Designing a minibinder against a SpoIIAA-like protein

The site on this SpoIIAA-like protein from Alphaproteobacteria posed a problem of mixed chemistry. Tryptophans, methionines and other nonpolar side chains lay among acidic and basic ones, so a binder had to cover a greasy surface while accommodating nearby charges. All structures and outcomes here were computed, each effect coming from a comparison of predicted interfaces rather than from measurement.

Target sequence: MFEILAESTPDILAIRISGKLDKSDYDRLHPWLDQRLHEQPRPAMLIVMEDFRGWDSLGAVVEDIKLDMAHHDDLRRIAMVGDQAWQKWMAMIAVPFVSAEIRYFDANEIDLARIWLRGSGNGNG

Starting binder, 84 residues: SLRKELREARKERRKYLLEVLTTIGIAGLYLKDADEKGDPEKEYRLFKFFLDILAEQGIPYHKADRRYRKVKKKVEELEAKENQ

Modelled complex:
């Protein structure tokens, strides 16, 4: 399941993912993200993982790869908020291959994630 | 021509990026499975295994990324002159 959070703004996009992502989730996510990036370049993004159990099919994984291929240079910061070790390991192995600053936050640190995303564009320079 | 070089550099970068992203996707499937089974030793061993693969795939990816950025900068300079 993919859901746009009410706190999402043009400068800091916010989504929640839960359960298994399917192709219909990506059918909604692709055009939404395309439009947001057209309206404002290099926003930050909050991704809240709430009982996220991966992808329901190989087709859903393919759609995730397409999204990542299309937009891997288009964000300035990504905060991933989760409570499962596999999610943290995935965030860590992705770091060298994206231009965005990526940080993983535990579920109880979501306010720290929001603060970090509000930092001006080049907190590290 | 520089524009031909940019198209070739972009294709090469995207090829290696696709390989990296595919490996990351597969890693997610295996790491999730180990986490669900409560096997932290296997989870760590899988993390190291995929990290080693990605380190090897990263060499050609980062080489292609550097070439792409270099050629892209030259094309942007050329396009700025053509708009004069």
């Amino acid at each position: 399941m993919f859901e746009i959070l009410a706190e999402s703004t043009p400068d800091i996009l916010a989504i929640r993912i839960s359960g298994k992502l399917d192709k219909s989730d990506y059918d909604r996510l692709h055009p939404w993200l395309d439009q947001r990036l057209h309206e404002q370049p290099r926003p930050a993004m909050l991704i809240v993982m709430e009982d996220f159990r991966g992808w329901d099919s190989l087709g859903a994984v393919v759609e995730d790869i397409k999204l990542d291929m299309a937009h891997h240079d288009d964000l300035r910061r990504i905060a991933m908020v989760g409570d499962q070790a596999w999610q943290k390991w995935m965030a860590m192995i992705a770091v060298p291959f994206v231009s965005a600053e990526i940080r993983y936050f535990d579920a109880n640190e979501i306010d720290l994630a929001r603060i970090w995303l509000r930092g001006s564009g080049n907190g590290n320079g | 021509s520089l524009r031909k070089e940019l198209r070739e550099a972009r294709k090469e970068r995207r090829k290696y990026l696709l390989e990296v992203l595919t490996t990351i996707g597969i890693a997610g499937l295996y790491l999730k499975d180990a986490d669900e089974k409560g096997d932290p030793e296997k989870e760590y061993r899988l993390f190291k295994f995929f990290l080693d693969i990605l380190a090897e795939q990263g060499i050609p990816y980062h080489k292609a990324d550097r070439r792409y950025r270099k050629v892209k900068k030259k094309v942007e300079e050329l396009e700025a002159k053509e708009n004069q």

Each round altered the incumbent, the best design up to that point. All substitutions were in the binder, and the target's residues are identified as such.

Round 1. With leucine in place of Ile24 and isoleucine in place of Leu31, predicted binding fell sharply. These first-helix residues had rested on the target's Ile93 and Met90, respectively, and the variant could not be placed with confidence. Both substitutions only moved a branch point, suggesting that shape mattered at one or both positions.

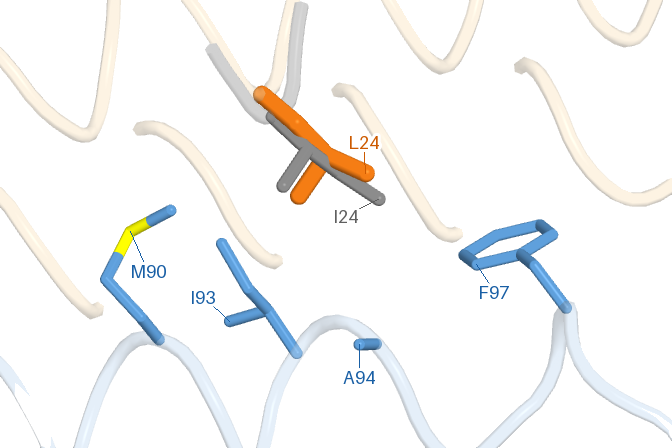
Leucine in place of Ile24, overlaid on the earlier pose near target Met90, Ile93, Ala94 and Phe97, with the old side chain gray, the new one orange and target residues blue. In every panel, a dashed line is a polar contact in that particular model; a bond that most other predictions lack is treated as absent in the text.

Round 2. Alanine went in place of both Asp35 and Glu43, and the computed verdict was an improvement. Ala35 still touched target Trp86, and Ala43 target Trp89, although Glu43's hydrogen bond to the Trp86 backbone was gone. Binder Phe47 also lost target Met92, and binder Lys32 came near the like-charged target Lys20. Removing carboxylates from beside the indole rings may have outweighed these costs, since acids are expensive to strip of water. This design became the incumbent.

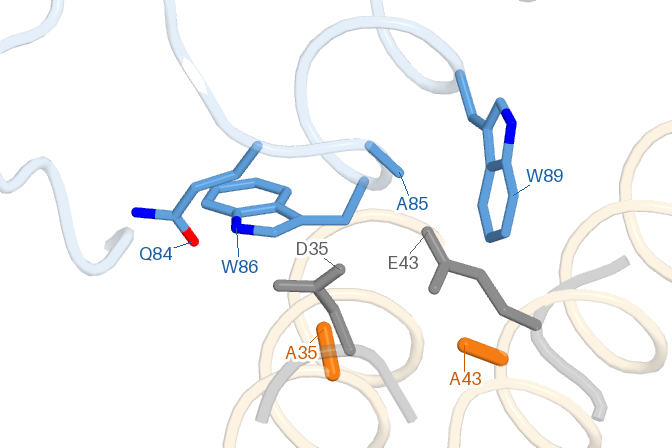
Alanine in place of Asp35 and Glu43, with target Gln84, Ala85, Trp86 and Trp89.

Round 3. Given phenylalanine in place of Leu21, glutamine in place of Leu31 and arginine in place of Tyr44, the target was expected to be bound far worse. No reliable pose emerged. The original residues had met target Asp68 and Met69, Met90, and Trp89, respectively. Extra bulk at the first position or polarity at the others could have been responsible.

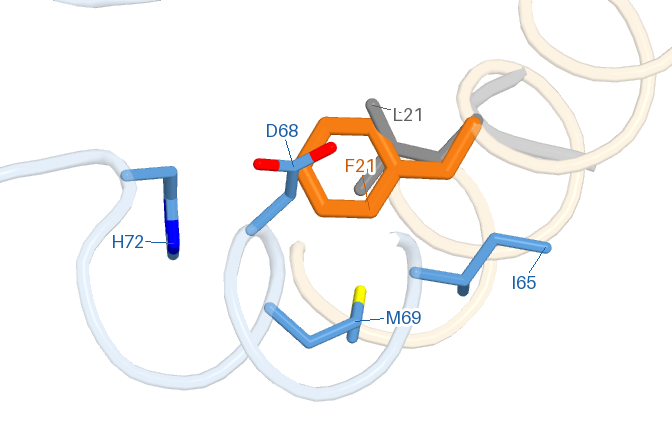
Phenylalanine in place of Leu21, overlaid on the earlier pose near target Ile65, Asp68, Met69 and His72.

Round 4. With methionine in place of Val20, tyrosine in place of Lys32 and isoleucine in place of Ala43, the modelled hold loosened greatly. Val20 had lain against target Phe97, Lys32 against target Arg53 and Trp86, and Ala43 against target Trp89. All the replacements added bulk, so crowding was plausible, but the complex was too uncertain to show where.

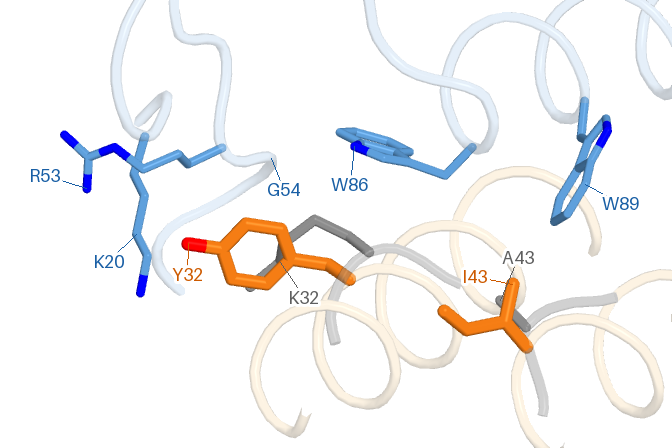
Tyrosine in place of Lys32 and isoleucine in place of Ala43, overlaid on the earlier pose near target Lys20, Arg53, Gly54, Trp86 and Trp89.

Round 5. Following substitution of tryptophan in place of Ala27 and isoleucine in place of Phe47, predicted binding was much reduced. Ala27 had only grazed target Met90, while Phe47, on the second helix, had covered target Trp89 and Ile93. No dependable arrangement was found. The indole may have lacked room, or isoleucine may have been a poor stand-in for a flat ring.

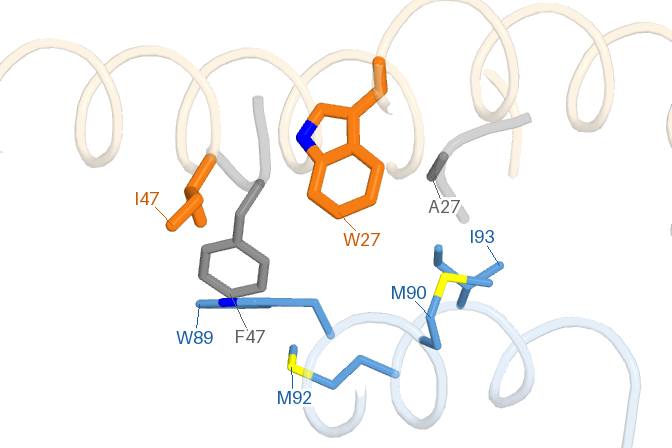
Isoleucine in place of Phe47 and tryptophan in place of Ala27, with target Trp89, Met90, Met92 and Ile93.

Round 6. Glutamate in place of Ala43 and tyrosine in place of Glu56 were predicted to weaken binding greatly. The restored Glu43 touched target Trp89, as alanine had, without recovering its backbone hydrogen bond. Position 56 had no consistent target contact in either form. An uncompensated charge beside the indole would agree with round 2, though the tyrosine could not be cleared of blame.

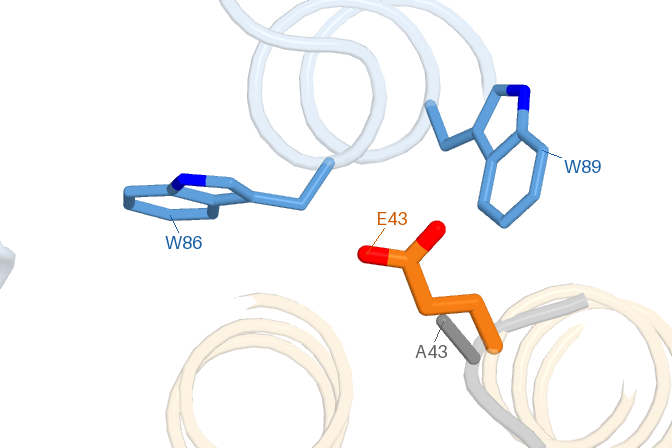
Glutamate in place of Ala43, with target Trp86 and Trp89.

Round 7. With phenylalanine in place of Tyr44, the target was predicted to be bound about as well as before. Either ring lay against target Trp89, so the hydroxyl seemed dispensable. The incumbent was kept.

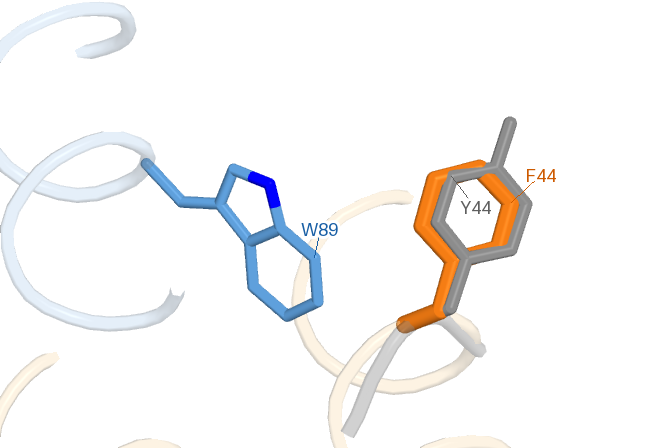
Phenylalanine in place of Tyr44, with target Trp89.

Round 8. Once valine stood in place of Leu21, leucine in place of Ala35 and phenylalanine in place of Leu54, the computed grip became far looser, with no trustworthy pose. Valine may have fallen short of target Asp68 and Met69. Alternatively, the larger residues may have crowded target Trp86 (from position 35) or Ile93 and Phe97 (from position 54).

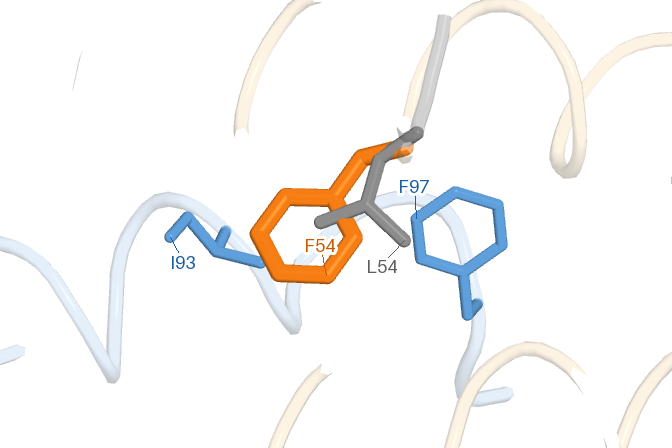
Phenylalanine in place of Leu54, overlaid on the earlier pose near target Ile93 and Phe97.

Round 9. Tyrosine in place of Phe47 reduced predicted binding steeply. One added hydroxyl, on the ring that had met target Trp89 and Ile93, was enough to leave the complex unresolved. Unlike position 44, this spot probably offered a hydroxyl neither room nor a hydrogen-bonding partner.

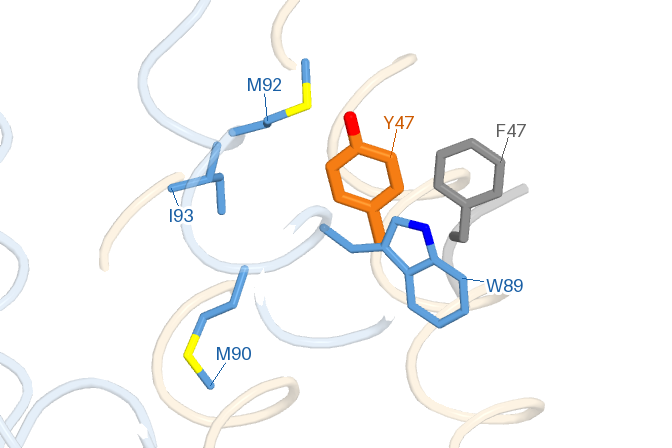
Tyrosine in place of Phe47, with target Trp89, Met90, Met92 and Ile93.

Round 10. For tryptophan in place of Arg13, tyrosine in place of Leu17 and isoleucine in place of Leu18, the prediction was weaker binding. Arg13 had hydrogen-bonded to target His72 and formed a salt bridge with target Asp73, whereas tryptophan merely leaned on His72. Positions 17 and 18 kept their partners, both touching target Met69, and binder Leu21 gained target Ile65. The lost polar bonds were the likeliest cause, though not tested separately.

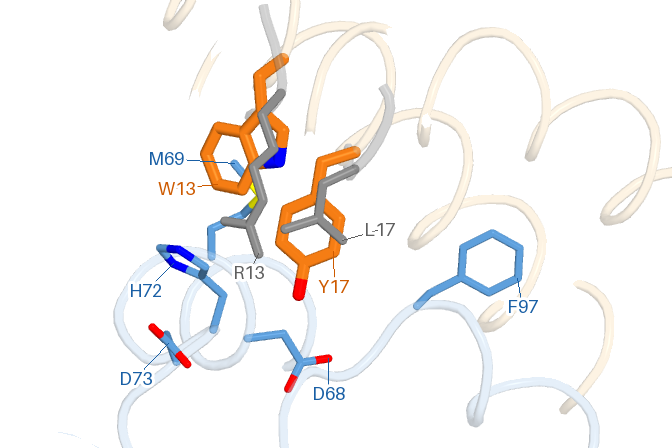
Tyrosine in place of Leu17 and tryptophan in place of Arg13, with target Asp68, Met69, His72, Asp73 and Phe97.

Round 11. With arginine in place of Leu21, valine in place of Phe47 and phenylalanine in place of Tyr61, far poorer binding was expected. Arginine might in principle have paired with target Asp68, but no credible pose appeared. The variant put a charge beside target Met69, removed a ring from target Trp89 and Ile93, and dropped a hydroxyl near target Phe97. Any of these could have contributed.

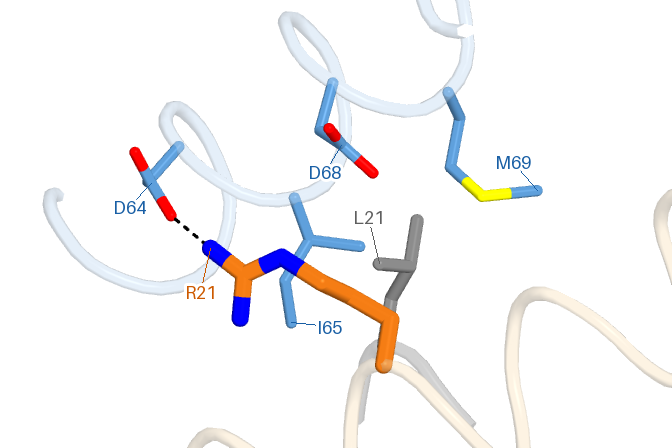
Arginine in place of Leu21, with target Asp64, Ile65, Asp68 and Met69.

Round 12. Methionine in place of Leu18, aspartate in place of Leu21 and proline in place of binder Arg69 greatly loosened the predicted hold, leaving the placement uncertain. Both leucines had covered target Met69, while the arginine had only brushed target Asp73 and Ser99. Aspartate may have been repelled by target Asp68, and proline may have disrupted the second helix.

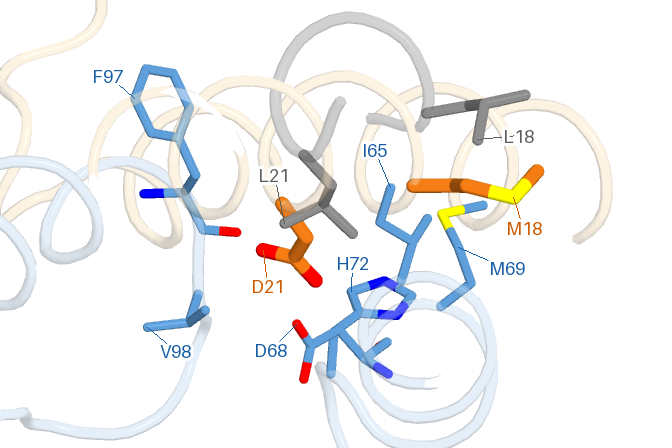
Aspartate in place of Leu21 and methionine in place of Leu18, overlaid on the earlier pose near target Ile65, Asp68, Met69, His72, Phe97 and Val98.

Round 13. Following substitution of lysine in place of Pro40, computed binding dropped sharply and no convincing complex formed. Pro40 had made no lasting target contact, so contacts did not explain this. Proline may have helped set the start of the second helix.

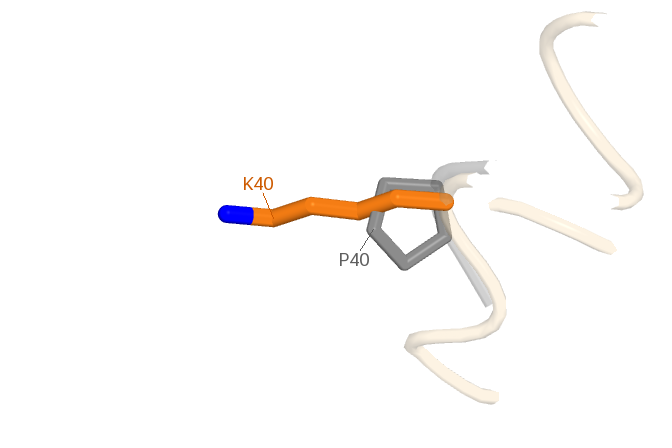
Lysine in place of Pro40, with no target residue near enough to draw.

Round 14. Isoleucine in place of Leu29, phenylalanine in place of Tyr44 and threonine in place of Leu54 improved predicted binding. Each kept its target partners: Val61, Trp89, and Ile93 with Phe97, respectively. Elsewhere, binder Ile24 reached target Phe97, Phe47 regained target Met92, and Leu51 met target Ile93. The smaller threonine may have let the helices settle closer, but its share could not be separated, and Phe44 alone had been neutral. All three were carried into the new incumbent.

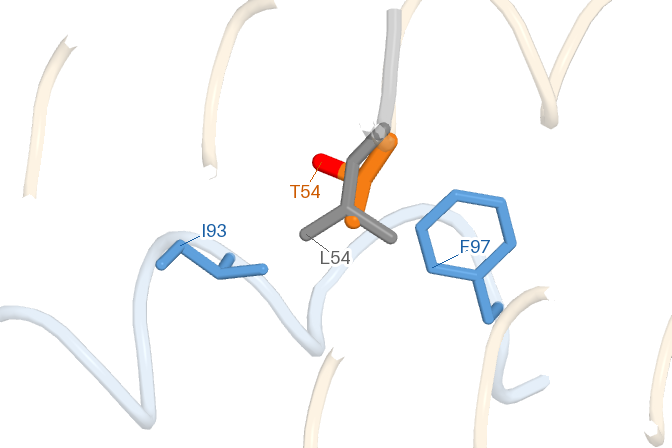
Threonine in place of Leu54, with target Ile93 and Phe97.

Round 15. With serine in place of Lys32, the target was predicted to be bound far better. Lysine had hydrogen-bonded to the backbone of target Arg53 and touched target Arg53, Gly54 and Trp86. Serine kept only Trp86, and binder Ala43 left target Trp89. However, binder Glu36 now formed salt bridges with target Lys20 and Arg53, and binder Leu31 reached Trp86. Removing a long, positive side chain from this basic patch apparently opened it to the glutamate. The variant became the incumbent.

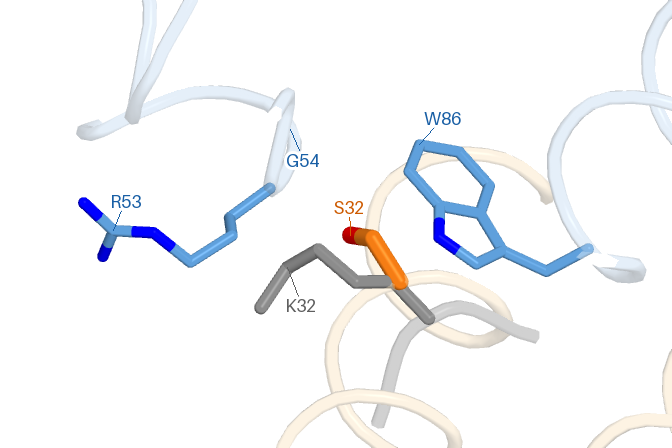
Serine in place of Lys32, with target Arg53, Gly54 and Trp86.

Round 16. With leucine in place of Ala35, the modelled hold slackened greatly. Both residues touched target Trp86, so the contacts gave no clear reason. Leucine may have been too large to let the helix sit close, which could also have contributed in round 8.

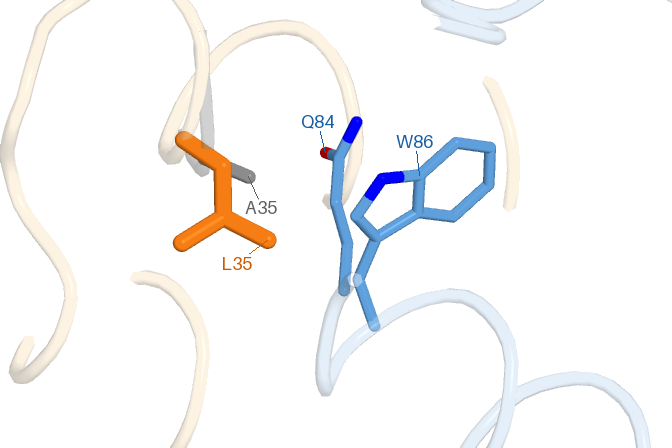
Leucine in place of Ala35, with target Gln84 and Trp86.

Round 17. After alanine went in place of Leu17, methionine in place of Phe47 and histidine in place of Gly58, predicted binding was much reduced. Ala17 kept target Met69 but exchanged target His72 for Phe97, and binder Arg13 lost its hydrogen bond to His72. Met47 retained target Trp89 while losing Met92 and Ile93. His58 met target Pro96, where glycine had skimmed Phe97. Thinner packing at positions 17 and 47 probably outweighed the new contacts.

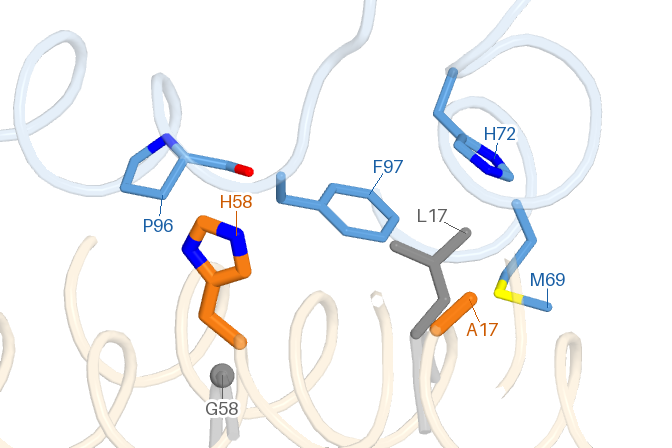
Alanine in place of Leu17 and histidine in place of Gly58, with target Met69, His72, Pro96 and Phe97.

The best design was that of round 15, which carried Ile29, Ser32, Ala35, Ala43, Phe44 and Thr54. It had a confidently modelled interface and was predicted to bind far better than the start.

Final sequence: SLRKELREARKERRKYLLEVLTTIGIAGIYLSDAAEKGDPEKAFRLFKFFLDITAEQGIPYHKADRRYRKVKKKVEELEAKENQ

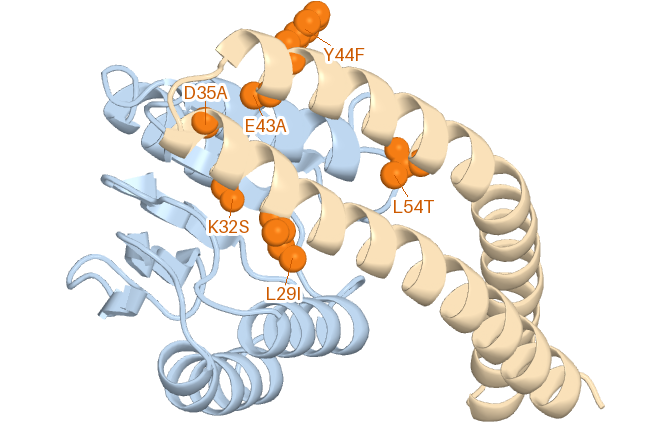
The final complex, with the target pale blue, the binder pale orange and side chains differing from the start as orange spheres.

The predictions favored closely fitted nonpolar packing, with complementary charges at either end. On the binder, Leu17, Leu18 and Leu21 covered target Met69, while Val20, Ile24, Leu31, Leu51 and Thr54 spanned target Met90, Ile93 and Phe97. Against target Trp89, position 47 preferred phenylalanine to tyrosine, whereas position 44 accepted either. Near target Trp86, small uncharged residues were favored at positions 32 and 35, with alanine also retained at 43. Binder Arg13 paired with target His72 and Asp73, and binder Glu36 with target Lys20 and Arg53.

The predictions argued against lysine at position 32, leucine at 35, a hydroxyl on the ring at 47 and lysine in place of Pro40. Less certainly, because those substitutions came in groups, they also disfavored acids beside the target's tryptophans and replacement of binder Arg13 or Leu21.